# Design review: a minibinder against a Vagococcus PadR regulator

The target is a PadR family transcriptional regulator from Vagococcus.

Target sequence: MKENKKNNSQGRKRGRKVDSYLLLFLAKKDCYGGELVTMCEELIPNNQFDSAMVYRTLKKLGEESAIISSYKEVDTKMIRFYSMTEYGRTLLQECKKNVLSNIENLNFFLEEYEKLEE

Starting binder sequence: SGGPTPREALERFADFLRSRAPEGPLKPQEVYNFLLEQVYEAWKRSPEARAEAREALRRMHELYQELARRRAEALRRARQ

In silico complex, binder last:
Amino acid sequence: MKENKKNNSQGRKRGRKVDSYLLLFLAKKDCYGGELVTMCEELIPNNQFDSAMVYRTLKKLGEESAIISSYKEVDTKMIRFYSMTEYGRTLLQECKKNVLSNIENLNFFLEEYEKLEE
Amino acid sequence: SGGPTPREALERFADFLRSRAPEGPLKPQEVYNFLLEQVYEAWKRSPEARAEAREALRRMHELYQELARRRAEALRRARQ
């Protein structure tokens, strides 16, 4: 059977987790979009978040007022940068809670799998 | 090269309103984003306005962060 079904793609599931990582990175400092793509690639183990997912998620977080974008002049160019808002920090705390819950679920799966191997 | 005429400014805002999906009341963040893009466009078109545009961008960013801070605080108080 196909390894990536459109309805159950790992990309969609990981896309929801992109929110958590982008908020986490922006809690540390303001970032450019390209910088965030690079941080995903370099810092997240087994990262599958690509540029399109990152920018789509930045747009969504902006629409939710969790982050705000602006322009900063660098040399002779205006470059869009992103900042986390106070509301975004509240959402990040919920992200931590959800991550802890997911860890419990994943540990349960692994525990049950090990029972198959006796 | 100058700023938009009043007619042009009105048409840009009207286009912005038309481009919104039917989403209910206009949200402050939508207005902020529209204004942000207008300042960026002014920066692009008018070299003599660039210093003022940079300052406007800085002030808009700071204002929005301040308002977001106050909103978060108000929400916490309302939940007590």

All structures and effects on binding described here are computed predictions, not measurements.

## The binder's third helix

The first variant changes binder histidine 61 to methionine. The histidine rests against target Ile68 and Phe81 and hydrogen bonds to Ser83. Once the mutation is made, the predicted interaction is undermined, and the binder has no reliable placement. Methionine keeps nonpolar bulk but probably cannot stand in for a flat, polar ring.

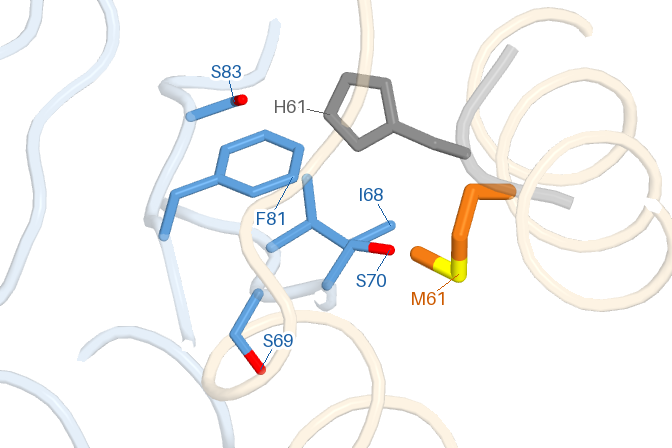
Histidine 61 to methionine, overlaid on the parent's pose, with the old side chain gray, the new one orange, and target residues including Ile68, Phe81 and Ser83 blue. Dashes in these pictures mark polar contacts in a single prediction; the text goes by what most predictions agree on, which may be fewer bonds.

Near the end of the helix, binder leucine 75, which has no consistent target contact, is changed to histidine. In this variant the binder is predicted to hold the target more loosely. No dependable bound arrangement emerges, and the parent's contacts do not explain the loss.

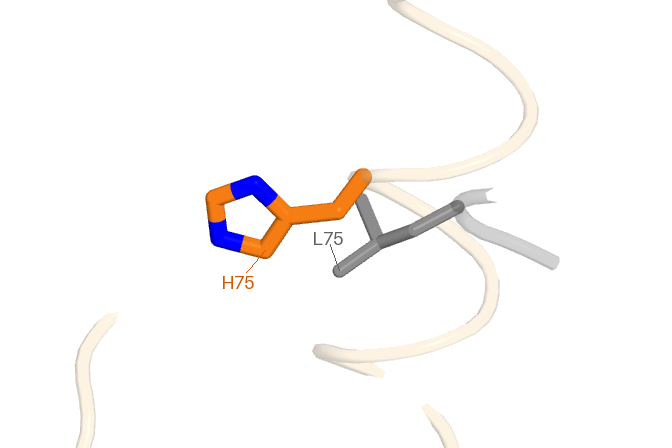
Leucine 75 to histidine, overlaid on the parent's pose, with no target residue close enough to draw.

Mutating histidine 61 to tryptophan alters the binder's contact with target Ile68, Phe81 and Ser83. With tryptophan, the binder is expected to bind less tightly, and its position is uncertain. Since methionine also fails, the site may need histidine's combination of compactness and polarity.

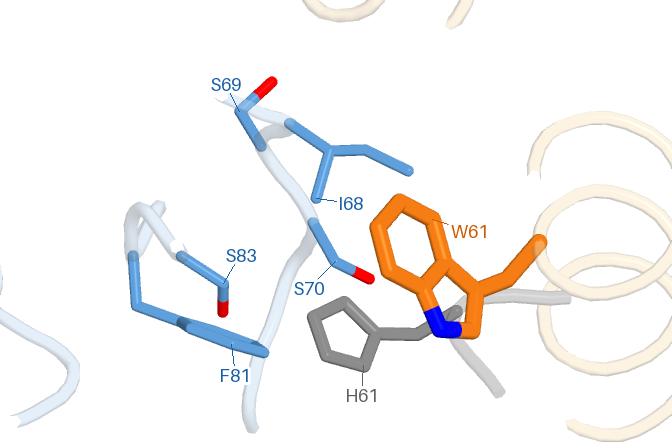
Histidine 61 to tryptophan, overlaid on the parent's pose beside target Ile68, Phe81 and Ser83.

Binder glutamine 65 hydrogen bonds to the backbone of target Met84 and lies against Thr85. Judged against the parent sequence, glutamine 65 to tyrosine confers diminished predicted binding. The complex cannot be modelled with confidence; a rigid aromatic ring is unlikely to reproduce the amide's bond to the backbone.

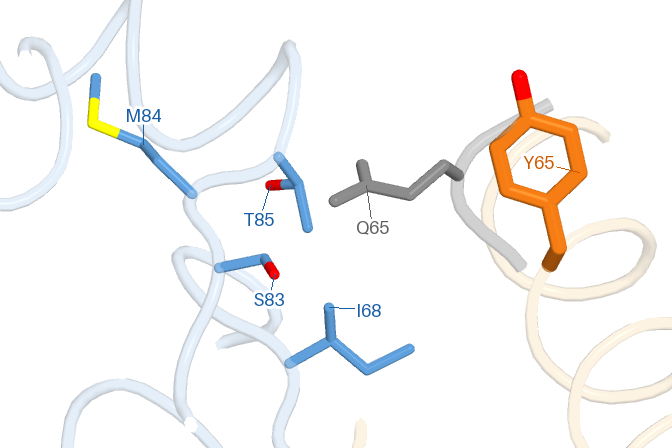
Glutamine 65 to tyrosine, overlaid on the parent's pose near target Met84 and Thr85.

## Around target Tyr71 and Met78

Leucine 57 to threonine changes a third-helix residue that sits against target Tyr71 and Met78. Once this mutation is made, the modelled interaction is weakened, with no well-defined docking. Threonine is shorter, more polar and less suited to a helix, so it probably covers these largely nonpolar side chains poorly.

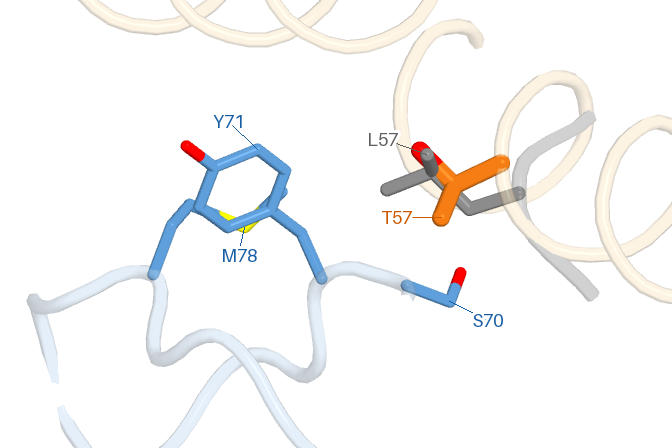
Leucine 57 to threonine, with target Ser70, Tyr71 and Met78.

Binder tyrosine 40 meets the same target pair from the second helix. Once tyrosine 40 to valine is adopted, the binder is predicted to bind more tightly. Valine still touches both Tyr71 and Met78, suggesting that a compact hydrophobic group fits more comfortably than a large ring. This variant becomes the parent sequence.

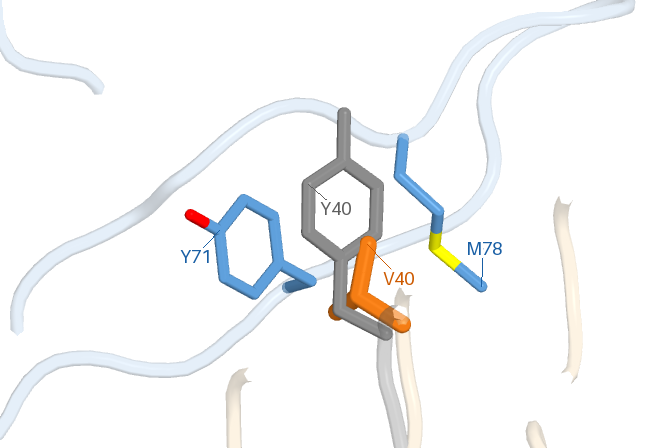
Tyrosine 40 to valine, with target Tyr71 and Met78.

## The binder's loop and contacts along both helices

Lysine 27 to serine changes a binder loop residue with no lasting target contact. With serine, the binder is expected to bind about as tightly. The new residue also stays clear of the target, which may explain the tolerance, although binder His61 loses its contact with target Phe81. The parent sequence stands.

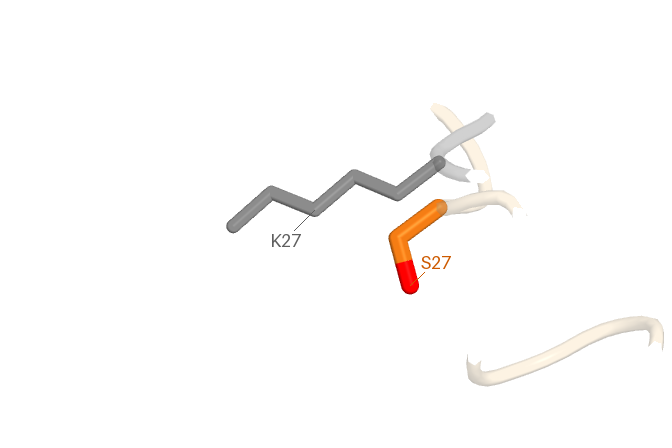
Lysine 27 to serine, with no target residue near enough to draw.

The next variant combines glutamine 29 to glutamate, arginine 69 to glycine and arginine 71 to threonine. In the parent, second-helix Gln29 touches target Gly62 and Glu63. On the third helix, Arg69 touches target Glu86, while Arg71 bonds to the backbone of target Glu64 and leans on Tyr87. Judged against the parent sequence, the combination greatly diminishes predicted binding and leaves no credible pose. Making the binder more negative near target glutamates could contribute, as could putting glycine in a helix, but the effects cannot be separated.

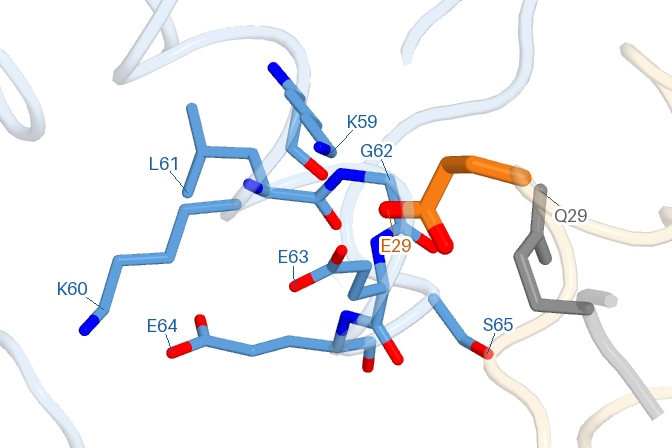
Glutamine 29 to glutamate, overlaid on the parent's pose near target Gly62, Glu63 and Glu64.

Another variant joins glutamine 29 to aspartate, tyrosine 32 to asparagine and histidine 61 to arginine. On the target, the original residues meet Gly62 and Glu63, the Ser69 backbone, and the Ile68, Phe81 and Ser83 cluster, respectively. Once these mutations are made, the predicted interaction is severely undermined and the binder's placement is unresolved. Several contact sites change together, so no single mutation can be blamed.

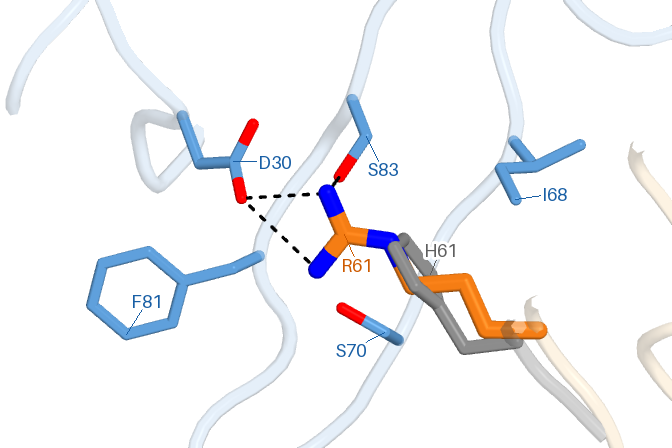
Histidine 61 to arginine, with target residues including Asp30, Ile68, Phe81 and Ser83.

Valine 40 to alanine shortens the binder side chain facing target Tyr71 and Met78. This variant is predicted to bind more loosely, without a trustworthy bound structure. Taken with the tyrosine result, it suggests a preferred size, with alanine too small to fill the space valine occupies.

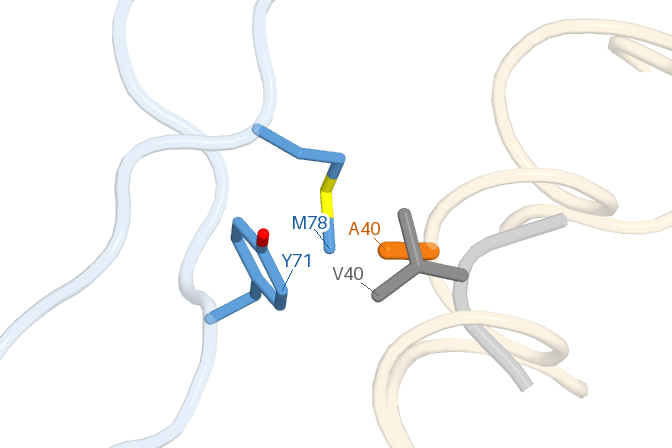
Valine 40 to alanine, with target Tyr71 and Met78.

## The far end of the third helix

Arginine 69 to glutamine replaces a binder residue lying against target Glu86. With glutamine, binding is expected to be about as tight. The contact persists, so a positive charge here appears dispensable. The mutation is not carried forward.

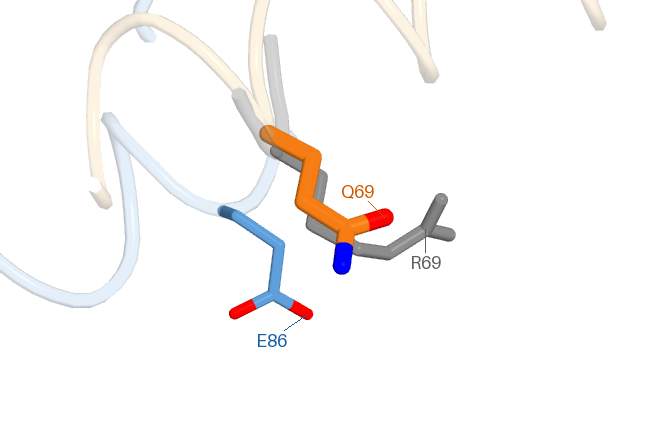
Arginine 69 to glutamine, with target Glu86.

Alanine 68 to phenylalanine, arginine 69 to methionine and leucine 75 to lysine come together, at positions that touch target Thr85, Glu86 and Tyr87, respectively, in the current parent. Against that parent, they confer diminished predicted binding, and no convincing complex forms. Crowding at position 68 or loss of leucine's nonpolar contact is plausible, but neither is isolated.

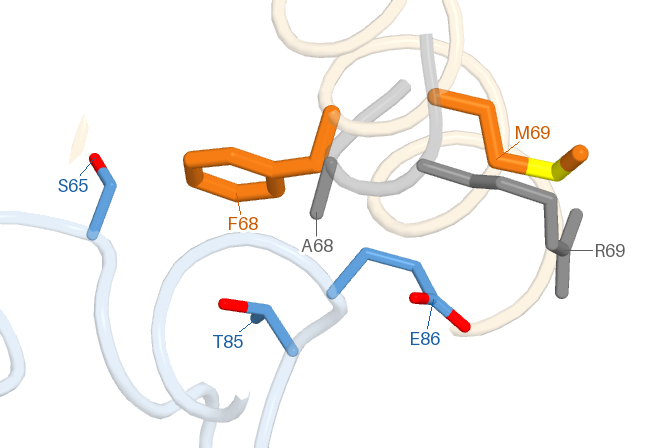
Alanine 68 to phenylalanine and arginine 69 to methionine, with target Ser65, Thr85 and Glu86.

Binder arginine 79 only grazes target Glu94. Once arginine 79 to lysine is made, the predicted interaction is essentially preserved. Lysine keeps the charge and finds no steady partner, consistent with a peripheral position. The parent sequence is retained.

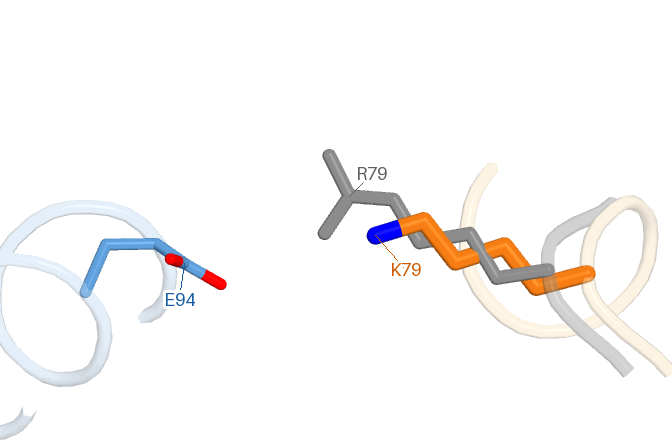
Arginine 79 to lysine, with target Glu94.

## The target's Ile68 to Tyr71 strand and its surroundings

The next variant carries lysine 27 to serine in the loop, with tyrosine 32 to histidine and phenylalanine 34 to arginine in the second helix. Of the original residues, only Tyr32 steadily engages the target, through a hydrogen bond to the Ser69 backbone. Once this variant is adopted, the binder is predicted to bind far more tightly, and all three mutations enter the parent sequence.

Binder His32 only brushes target Ile68 and Ser69, binder Ser27 and Arg34 make no stable contact, and binder Trp43 loses its hydrogen bond to target Glu73. These contacts do not explain the gain. Serine 27 made little difference alone, which hints at the other mutations or a joint effect.

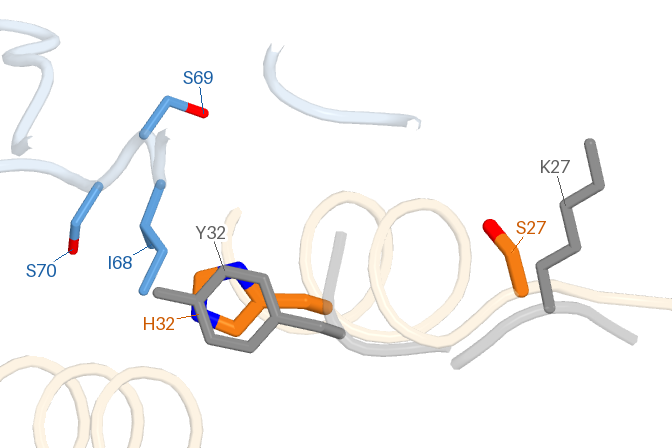
Tyrosine 32 to histidine and lysine 27 to serine, with target Ile68, Ser69 and Ser70.

Valine 40 to glutamate is combined with arginine 69 to tyrosine and arginine 71 to aspartate. In the parent, Val40 meets target Tyr71 and Met78, Arg69 meets target Glu86, and Arg71 just reaches target Ser65. With these mutations, the binder is expected to bind much less tightly and cannot be placed reliably. Burying a charge at position 40 is one possible cost and adding aspartate near target glutamates is another, though their shares are unknown.

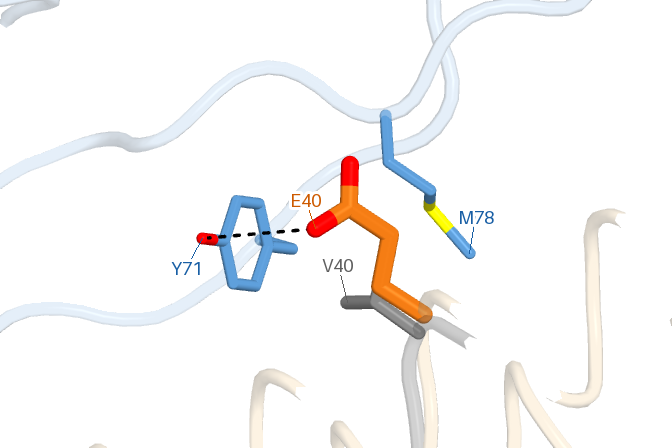
Valine 40 to glutamate, with target Tyr71 and Met78.

Leucine 57 to methionine revisits another binder contact with target Tyr71 and Met78. Judged against the parent sequence, it confers weaker predicted binding. Methionine keeps only Met78, and binder His61 and Gln65 both lose target Ile68, although binder His32 settles against Ile68 and Trp43 regains its bond to target Glu73. Since threonine also does worse, leucine's particular size and branching seem to matter.

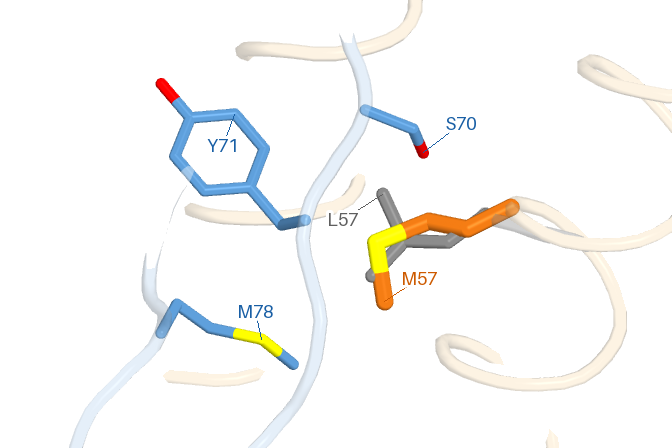
Leucine 57 to methionine, with target Ser70, Tyr71 and Met78.

Binder alanine 68 sits against target Thr85. Once alanine 68 to lysine is made, the computed interaction is sharply undermined. Lysine hydrogen bonds to target Ser65 and touches Ser65, Ile68 and Thr85, and the bond from binder Trp43 to target Glu73 returns. However, binder Gln29 loses target Gly62 and Glu63. The long side chain may shift the binder, gaining local contacts at the expense of overall fit.

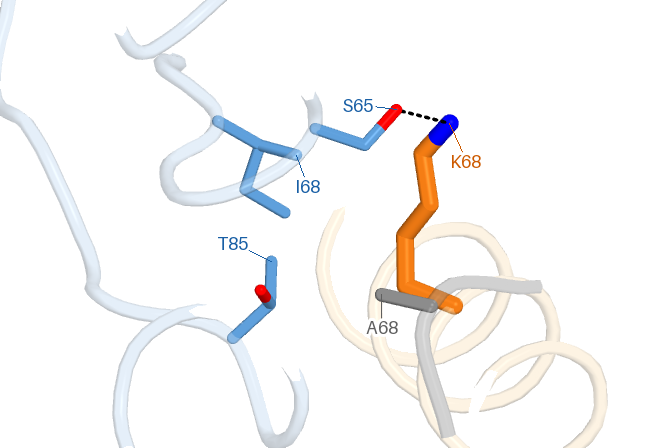
Alanine 68 to lysine, with target Ser65, Ile68 and Thr85.

Leucine 36 to threonine changes a second-helix residue lying across target Ser70 and Tyr71. In this variant the binder is predicted to hold the target more tightly. Threonine touches only Tyr71, and binder Trp43 recovers its hydrogen bond to target Glu73. A smaller side chain may let the helix sit better against the strand; the recovered bond is not explanation enough, since it also appears in weaker variants. The mutation is kept.

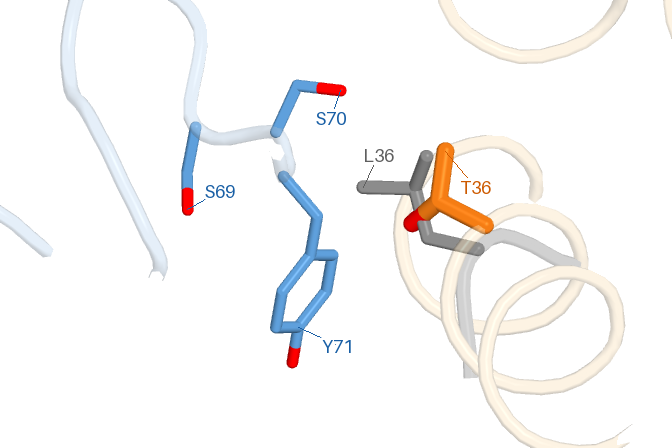
Leucine 36 to threonine, with target Ser69, Ser70 and Tyr71.

## The interface as a whole

The best design carries lysine 27 to serine, tyrosine 32 to histidine, phenylalanine 34 to arginine, leucine 36 to threonine and tyrosine 40 to valine. Its interface is modelled with confidence, and its predicted binding is far better than that of the starting design.

Final binder sequence: SGGPTPREALERFADFLRSRAPEGPLSPQEVHNRLTEQVVEAWKRSPEARAEAREALRRMHELYQELARRRAEALRRARQ

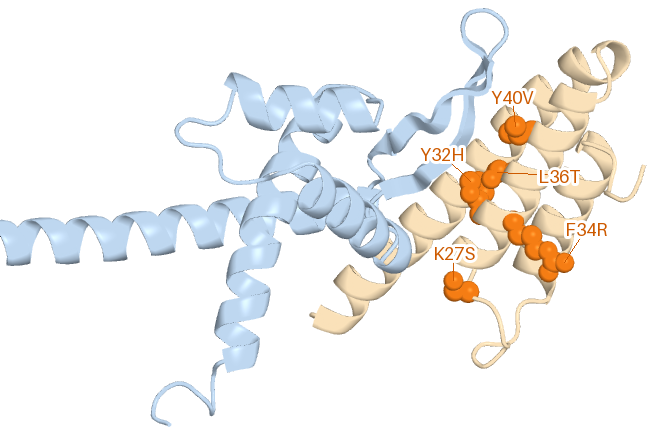
The final complex, with the target pale blue, the binder pale orange, and side chains that differ from the start as orange spheres.

The predictions favor closely sized side chains over target Tyr71 and Met78: valine at binder position 40 and leucine at 57, with threonine at 36 on Tyr71. Around them, binder Trp43 covers target Glu73 and Thr76 through Met78, while binder Glu37 and Arg54 form salt bridges with target Arg80 and Glu73. These surrounding positions are not varied, so their importance is inferred from structure alone.

Near target Ile68, the predictions favor histidine at binder position 61 and glutamine at 65, whose amide reaches the target Met84 backbone. Binder His32, which bonds to the target Ser69 backbone in the final model, is best kept together with Ser27 and Arg34. Alanine suits position 68 against target Thr85, and leucine suits 75 beside target Tyr87. Positions 69 and 79 tolerate glutamine and lysine, respectively.

The predictions argue against tyrosine or alanine at 40, threonine or methionine at 57, methionine or tryptophan at 61, tyrosine at 65, a long side chain at 68 and histidine at 75. Acidic residues at 29, 40 and 71 also warrant caution, although that evidence comes only from variants with several mutations.